Substitutions in a minibinder directed at AP complex subunit sigma

A phenylalanine at the end of a helix marked one edge of the site on the target, AP complex subunit sigma from Euteleostomi. From there, a largely hydrophobic surface ran between the helix and a set of strands, with lysine and arginine side chains along its far rim. All structures and outcomes described here were computed, and none was confirmed by experiment.

Target sequence: MQFMLLFSRQGKLRLQKWYVPLSDKEKKKITRELVQTMLAQKPKMCSFLEWCDLKIVYKRYASLYFCCAIEDQDNELITLEIIHRYVELLDKYFGSVSNSSIVF

Starting binder sequence: DDDDEFDALIDRIGRAIAESRFGSLDDIRTFFTRAFERFGDDPDNRPELIVFFAAALIHFLYQQRNQ

The 67-residue binder laid its third helix along this surface, between target residues such as L6 and L64 on the strands and Y86, V87 and L90 on the helix. Its first helix faced target K12, R14 and K17, and its second reached target F94. Each variant carried one substitution and was compared with the baseline, meaning the best design up to that point. Substituted positions always refer to the binder.

With I changed to E at position 10, the binder was predicted to bind about as strongly as before. The isoleucine, in the first helix, had rested against target R14. Glutamate kept that contact and added a salt bridge, perhaps to little effect because binder D7 and D11 already paired with the same arginine. The starting design remained the baseline.

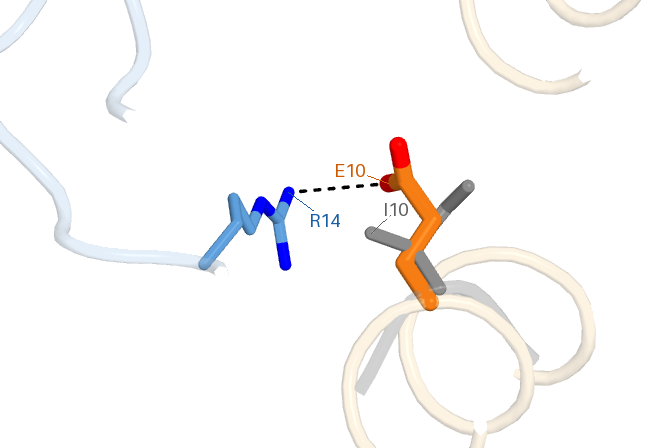
I to E at position 10 beside target R14, with the old side chain in gray, the new one in orange and target residues in blue. Throughout, dashed lines are the polar contacts of just the one model drawn; the text goes by what most predictions agree on, which may be fewer bonds.

For A to W at position 54, predicted binding worsened greatly. The alanine, in the third helix, had only grazed target Y86, V87 and L90. With tryptophan, the binder could not be placed reliably on the target, which suggested that the gap between the two helices had no room for so large a ring. Alanine was retained.

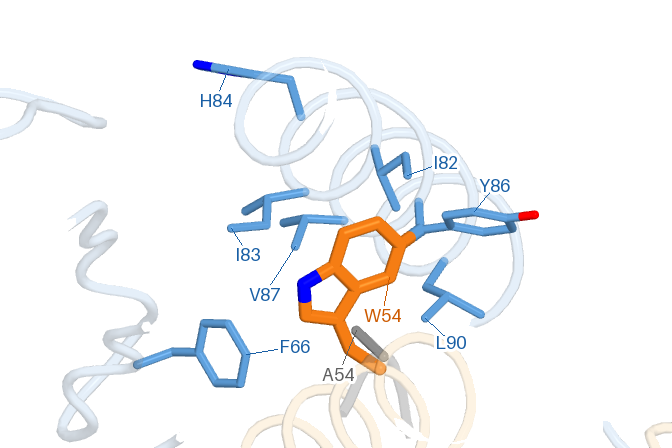
A to W at position 54, with nearby target residues including Y86, V87 and L90.

The variant with F to K at position 32 was modelled as a severely compromised binder. The phenylalanine, in the second helix, had made little contact with target F94, whereas lysine lay against it. Some contacts appeared elsewhere, but the binder lost the salt bridge from D11 to target R14 and the packing of F53 on target L90. The phenylalanine may have supported the binder's own helical bundle, and it was kept.

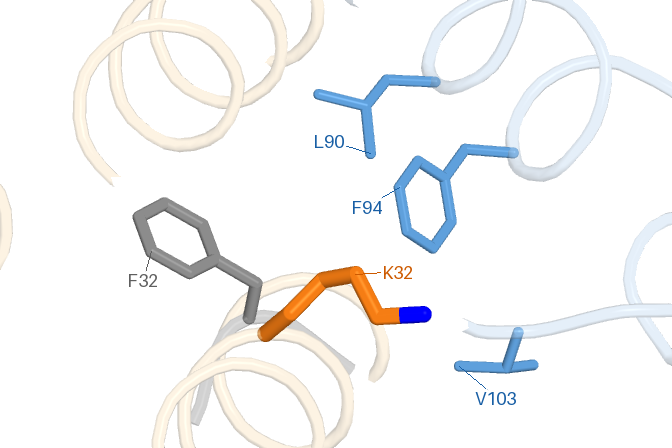
F to K at position 32, near target L90, F94 and V103.

In the variant with V to K at position 51, the computed association was far weaker than in the baseline. Valine had nestled among target L6, Y61 and L64, and its replacement left no dependable bound arrangement. Burying a long, charged side chain in this nonpolar patch was probably too costly, and the substitution was dropped.

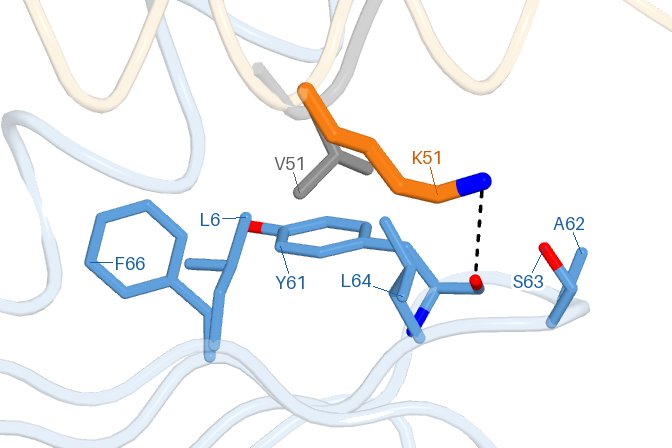
V to K at position 51, among target residues including L6, Y61 and L64.

Substitution of F to R at position 53, in the third helix, disfavored predicted binding. The ring had covered target L90 and F94, while arginine found no consistent partner. Binder F36 also lost touch with target F94, and binder I50 with target V87 and D91. The ring thus appeared to hold a hydrophobic cluster together, and it stayed.

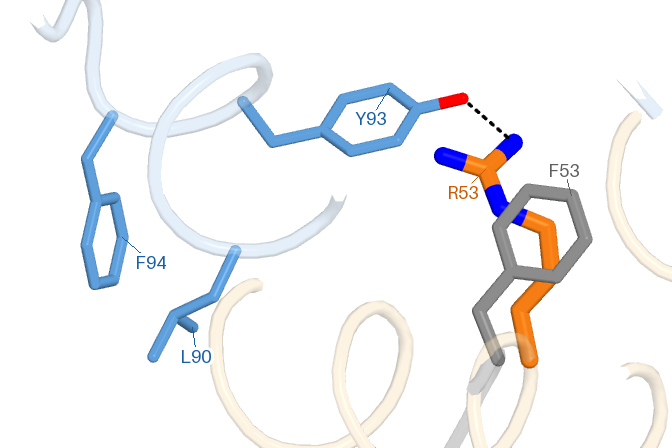
F to R at position 53, facing target L90, Y93 and F94.

Against the target, the form with L to D at position 61 was predicted to perform far better than the baseline. Both side chains, late in the third helix, only brushed target Y86, so the contacts did not explain the gain. Replacing a little-used hydrophobic group with a charged one may have favored a better seating of the helix. This variant became the baseline.

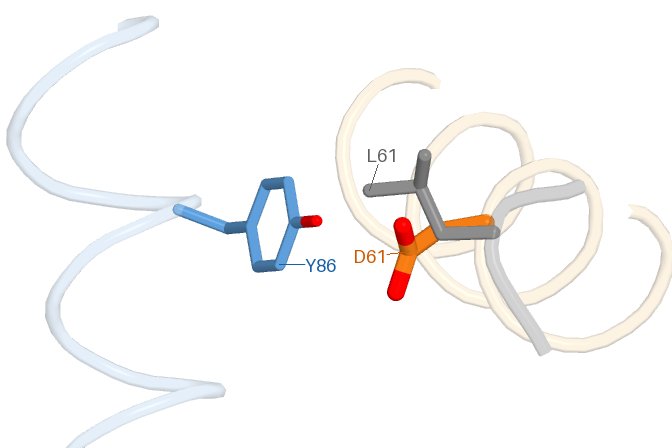
L to D at position 61, next to target Y86.

When R was changed to F at position 46, the binder was expected to bind about as strongly as the new baseline. The arginine had paired with target D91 in the starting design but had no stable contact in this background. Phenylalanine reached target F94, S100, S101 and I102, and binder A55 met target F66. The extra packing brought no clear benefit, and arginine was retained.

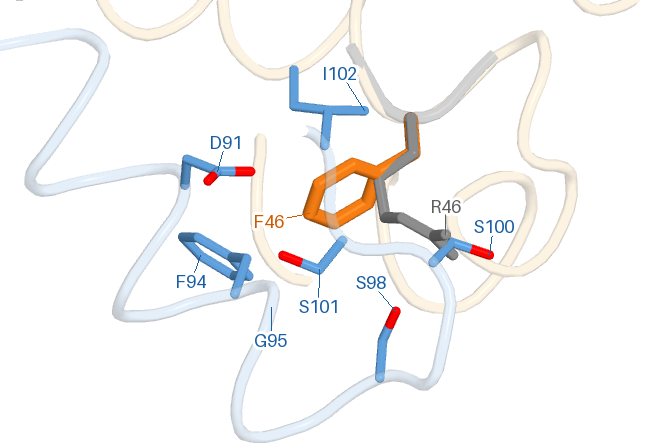
R to F at position 46, with target residues including D91, F94, S100, S101 and I102.

With H to D at position 59, predicted binding improved. Histidine had lain against target K17 and Y19 and hydrogen-bonded to the tyrosine. Aspartate gave up the packing on Y19 but kept the hydrogen bond and the contact with K17, to which it added a salt bridge. Pairing with this lysine was the likely source of the gain. Elsewhere, a backbone hydrogen bond to K17 passed from binder A18 to I17, and binder R46 and A55 touched target G95 and F66, respectively. The baseline now carried both D59 and D61.

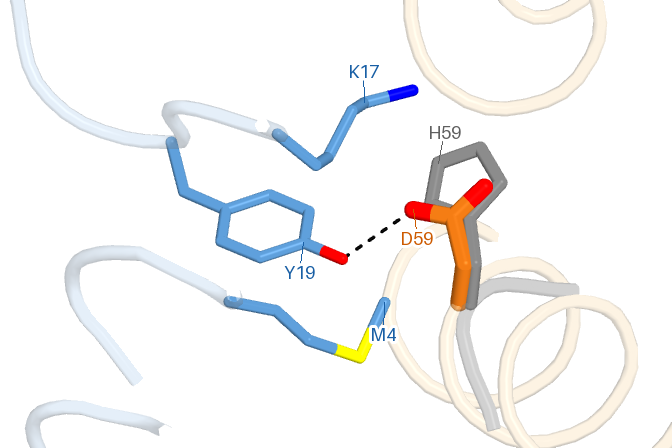
H to D at position 59, near target M4, K17 and Y19.

The variant with I to L at position 50 behaved as a poorer binder in the prediction. Isoleucine had fitted against target V87, L90, D91 and I102, and leucine kept all but I102. Neighboring contacts shifted too, with binder V51 exchanging target L64 for F66. Because the two side chains are alike in size and hydrophobicity, branching seemed to matter here. Isoleucine was kept.

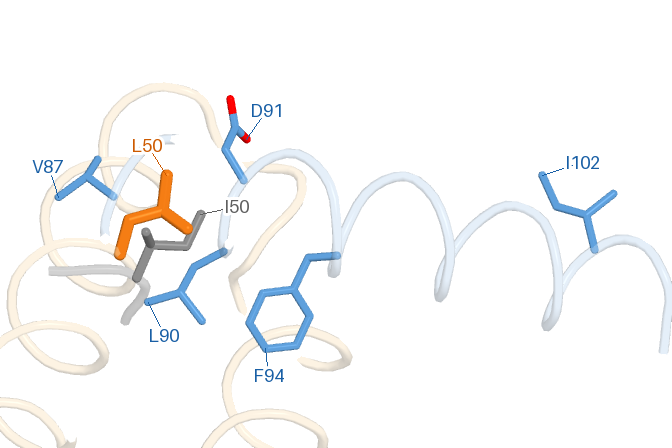
I to L at position 50, with target V87, L90, D91, F94 and I102.

In the variant with P to K at position 47, the modelled association was about as strong as in the baseline. Proline, near the start of the third helix, had touched target A62 and I102, whereas lysine touched only A62. The lost contact appeared dispensable at this position, but the substitution offered no advantage and was not adopted.

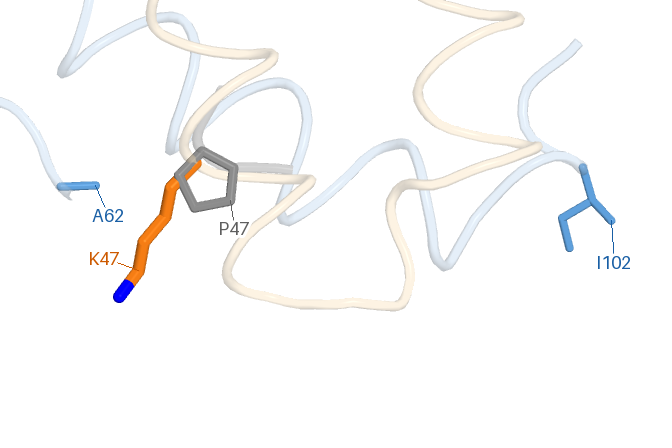
P to K at position 47, near target A62 and I102.

Substitution of D to E at position 44 had an essentially neutral influence on predicted binding. Neither residue, in the loop before the third helix, made lasting contact with the target, and the charge was conserved. The baseline stood.

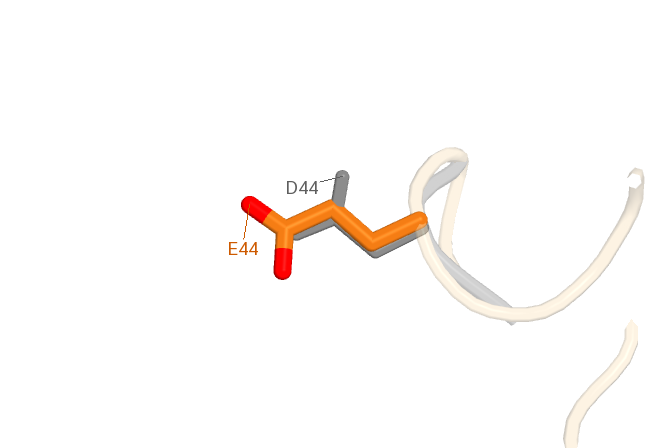
D to E at position 44, with no target residue close enough to be drawn.

The form with A to L at position 18 was computed to perform worse than the baseline. Alanine, in the first helix, had sat lightly against target L15, Q16 and K17. Leucine pressed on Q16 and binder F52 gained target L15, but binder I58 lost target I83, among other losses along the third helix. The added bulk may have tilted the binder, and alanine was retained.

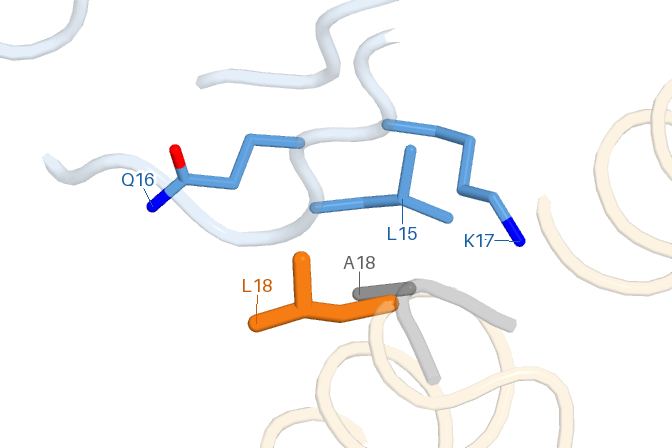
A to L at position 18, beside target L15, Q16 and K17.

If I was changed to L at position 10, predicted binding stayed about the same. Leucine leaned on target R14 as isoleucine had, and binder D7 gained a backbone hydrogen bond to that residue, while binder R46, A54 and A55 lost contacts. Together with the glutamate variant, this suggested a permissive position. The substitution was not carried forward.

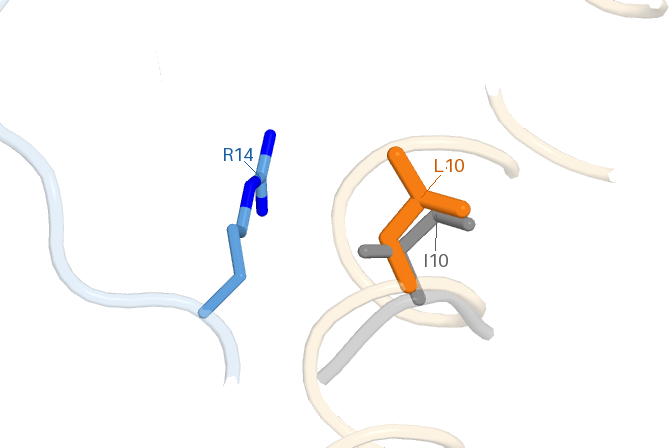
I to L at position 10, against target R14.

For S to D at position 20, computed binding held roughly steady. In the loop after the first helix, the serine's hydrogen bond to target K17 became a salt bridge. Binder D59 already paired with that lysine, so another carboxylate may have had little to add. Serine was kept.

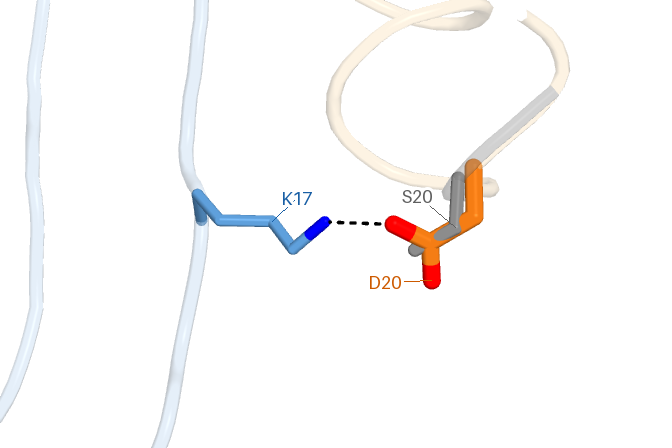
S to D at position 20, near target K17.

The variant with T to L at position 33 was modelled as roughly equivalent to the baseline. Threonine, in the second helix, had scarcely reached target F94, while leucine made full contact. Binder F36 and F53 already lay against that ring, which may explain the lack of benefit. The baseline was unchanged.

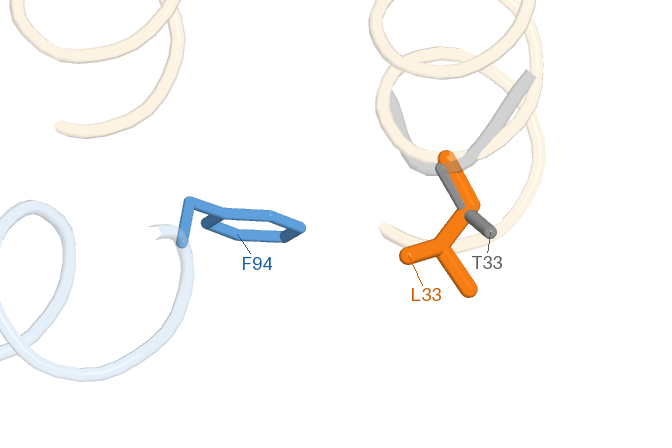
T to L at position 33, near target F94.

In the variant with F to Y at position 36, the predicted association was about as strong as in the baseline. Either ring rested on target F94, and the hydroxyl added no hydrogen bond to the target. Binder R46, A54 and A55 lost contacts without evident cost. The substitution was not adopted.

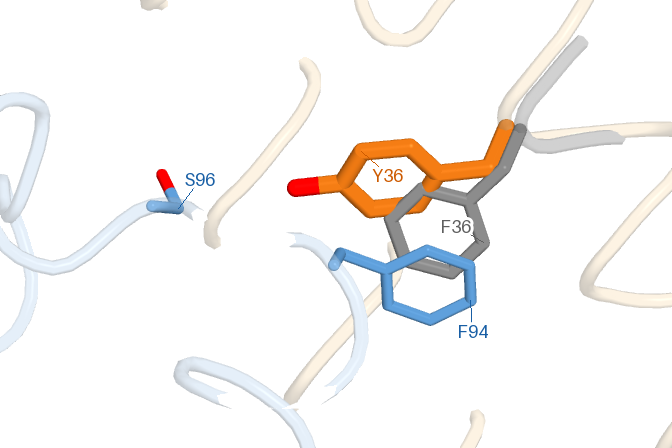
F to Y at position 36, with target F94 and S96.

Substitution of F to Y at position 53 had little influence on predicted binding. Tyrosine preserved the packing on target L90 and F94 that arginine had lost, suggesting that the aromatic ring was the important feature. Phenylalanine remained in the baseline.

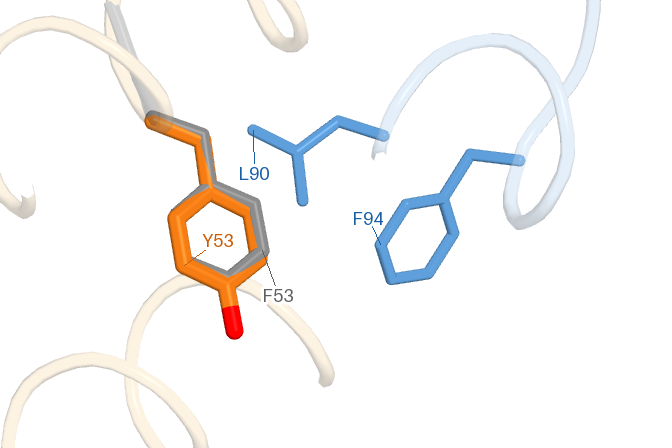
F to Y at position 53, facing target L90 and F94.

Against the target, the form with E to I at position 48 was predicted to perform on a par with the baseline. Glutamate, in the third helix, had hydrogen-bonded to target S63 and lain against L64. Isoleucine kept only the L64 contact, so the hydrogen bond seemed expendable or was offset by nonpolar packing. Glutamate was retained.

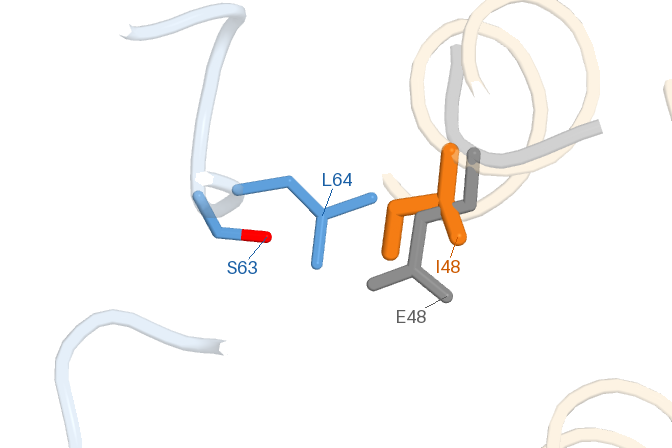
E to I at position 48, beside target S63 and L64.

The best design overall combined L to D at position 61 with H to D at position 59. It was predicted to bind far better than the starting design, and its interface was modelled with confidence.

Final binder sequence: DDDDEFDALIDRIGRAIAESRFGSLDDIRTFFTRAFERFGDDPDNRPELIVFFAAALIDFDYQQRNQ

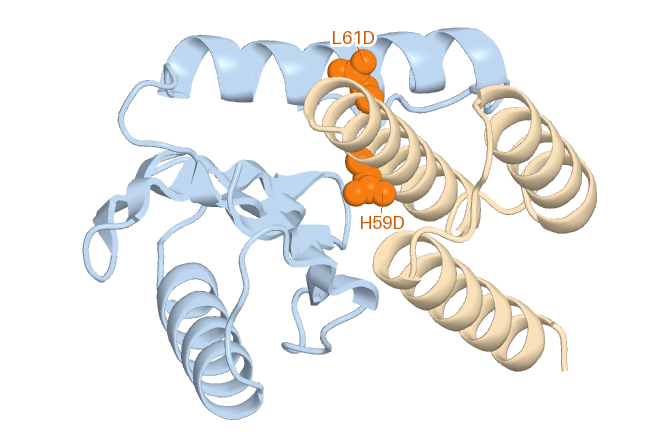
The whole final complex, with the target in pale blue, the binder in pale orange and the side chains that differ from the start as orange spheres.

The predictions favored a binder whose third helix presented a closely fitted hydrophobic face. That meant isoleucine over leucine at position 50, a compact nonpolar residue at 51 for target L6, Y61 and L64, an aromatic ring at 53 for target L90 and F94, and a small residue at 54. Binder F52, A55, L57, I58 and Y62 completed this face but were not varied. Aspartate was favored at 59, where it met target K17 and Y19, and at 61, where the reason remained unclear. Binder D7 and D11, also untested, paired with target K12 and R14.

Positions 10, 20, 33, 36, 44, 46, 47 and 48 tolerated the substitutions tried, but further salt bridges or packing at these edges brought no clear predicted gain. The changes to avoid, according to the predictions, were positive charge at 51 or 53, added bulk at 18 or 54, and lysine in place of the phenylalanine at 32.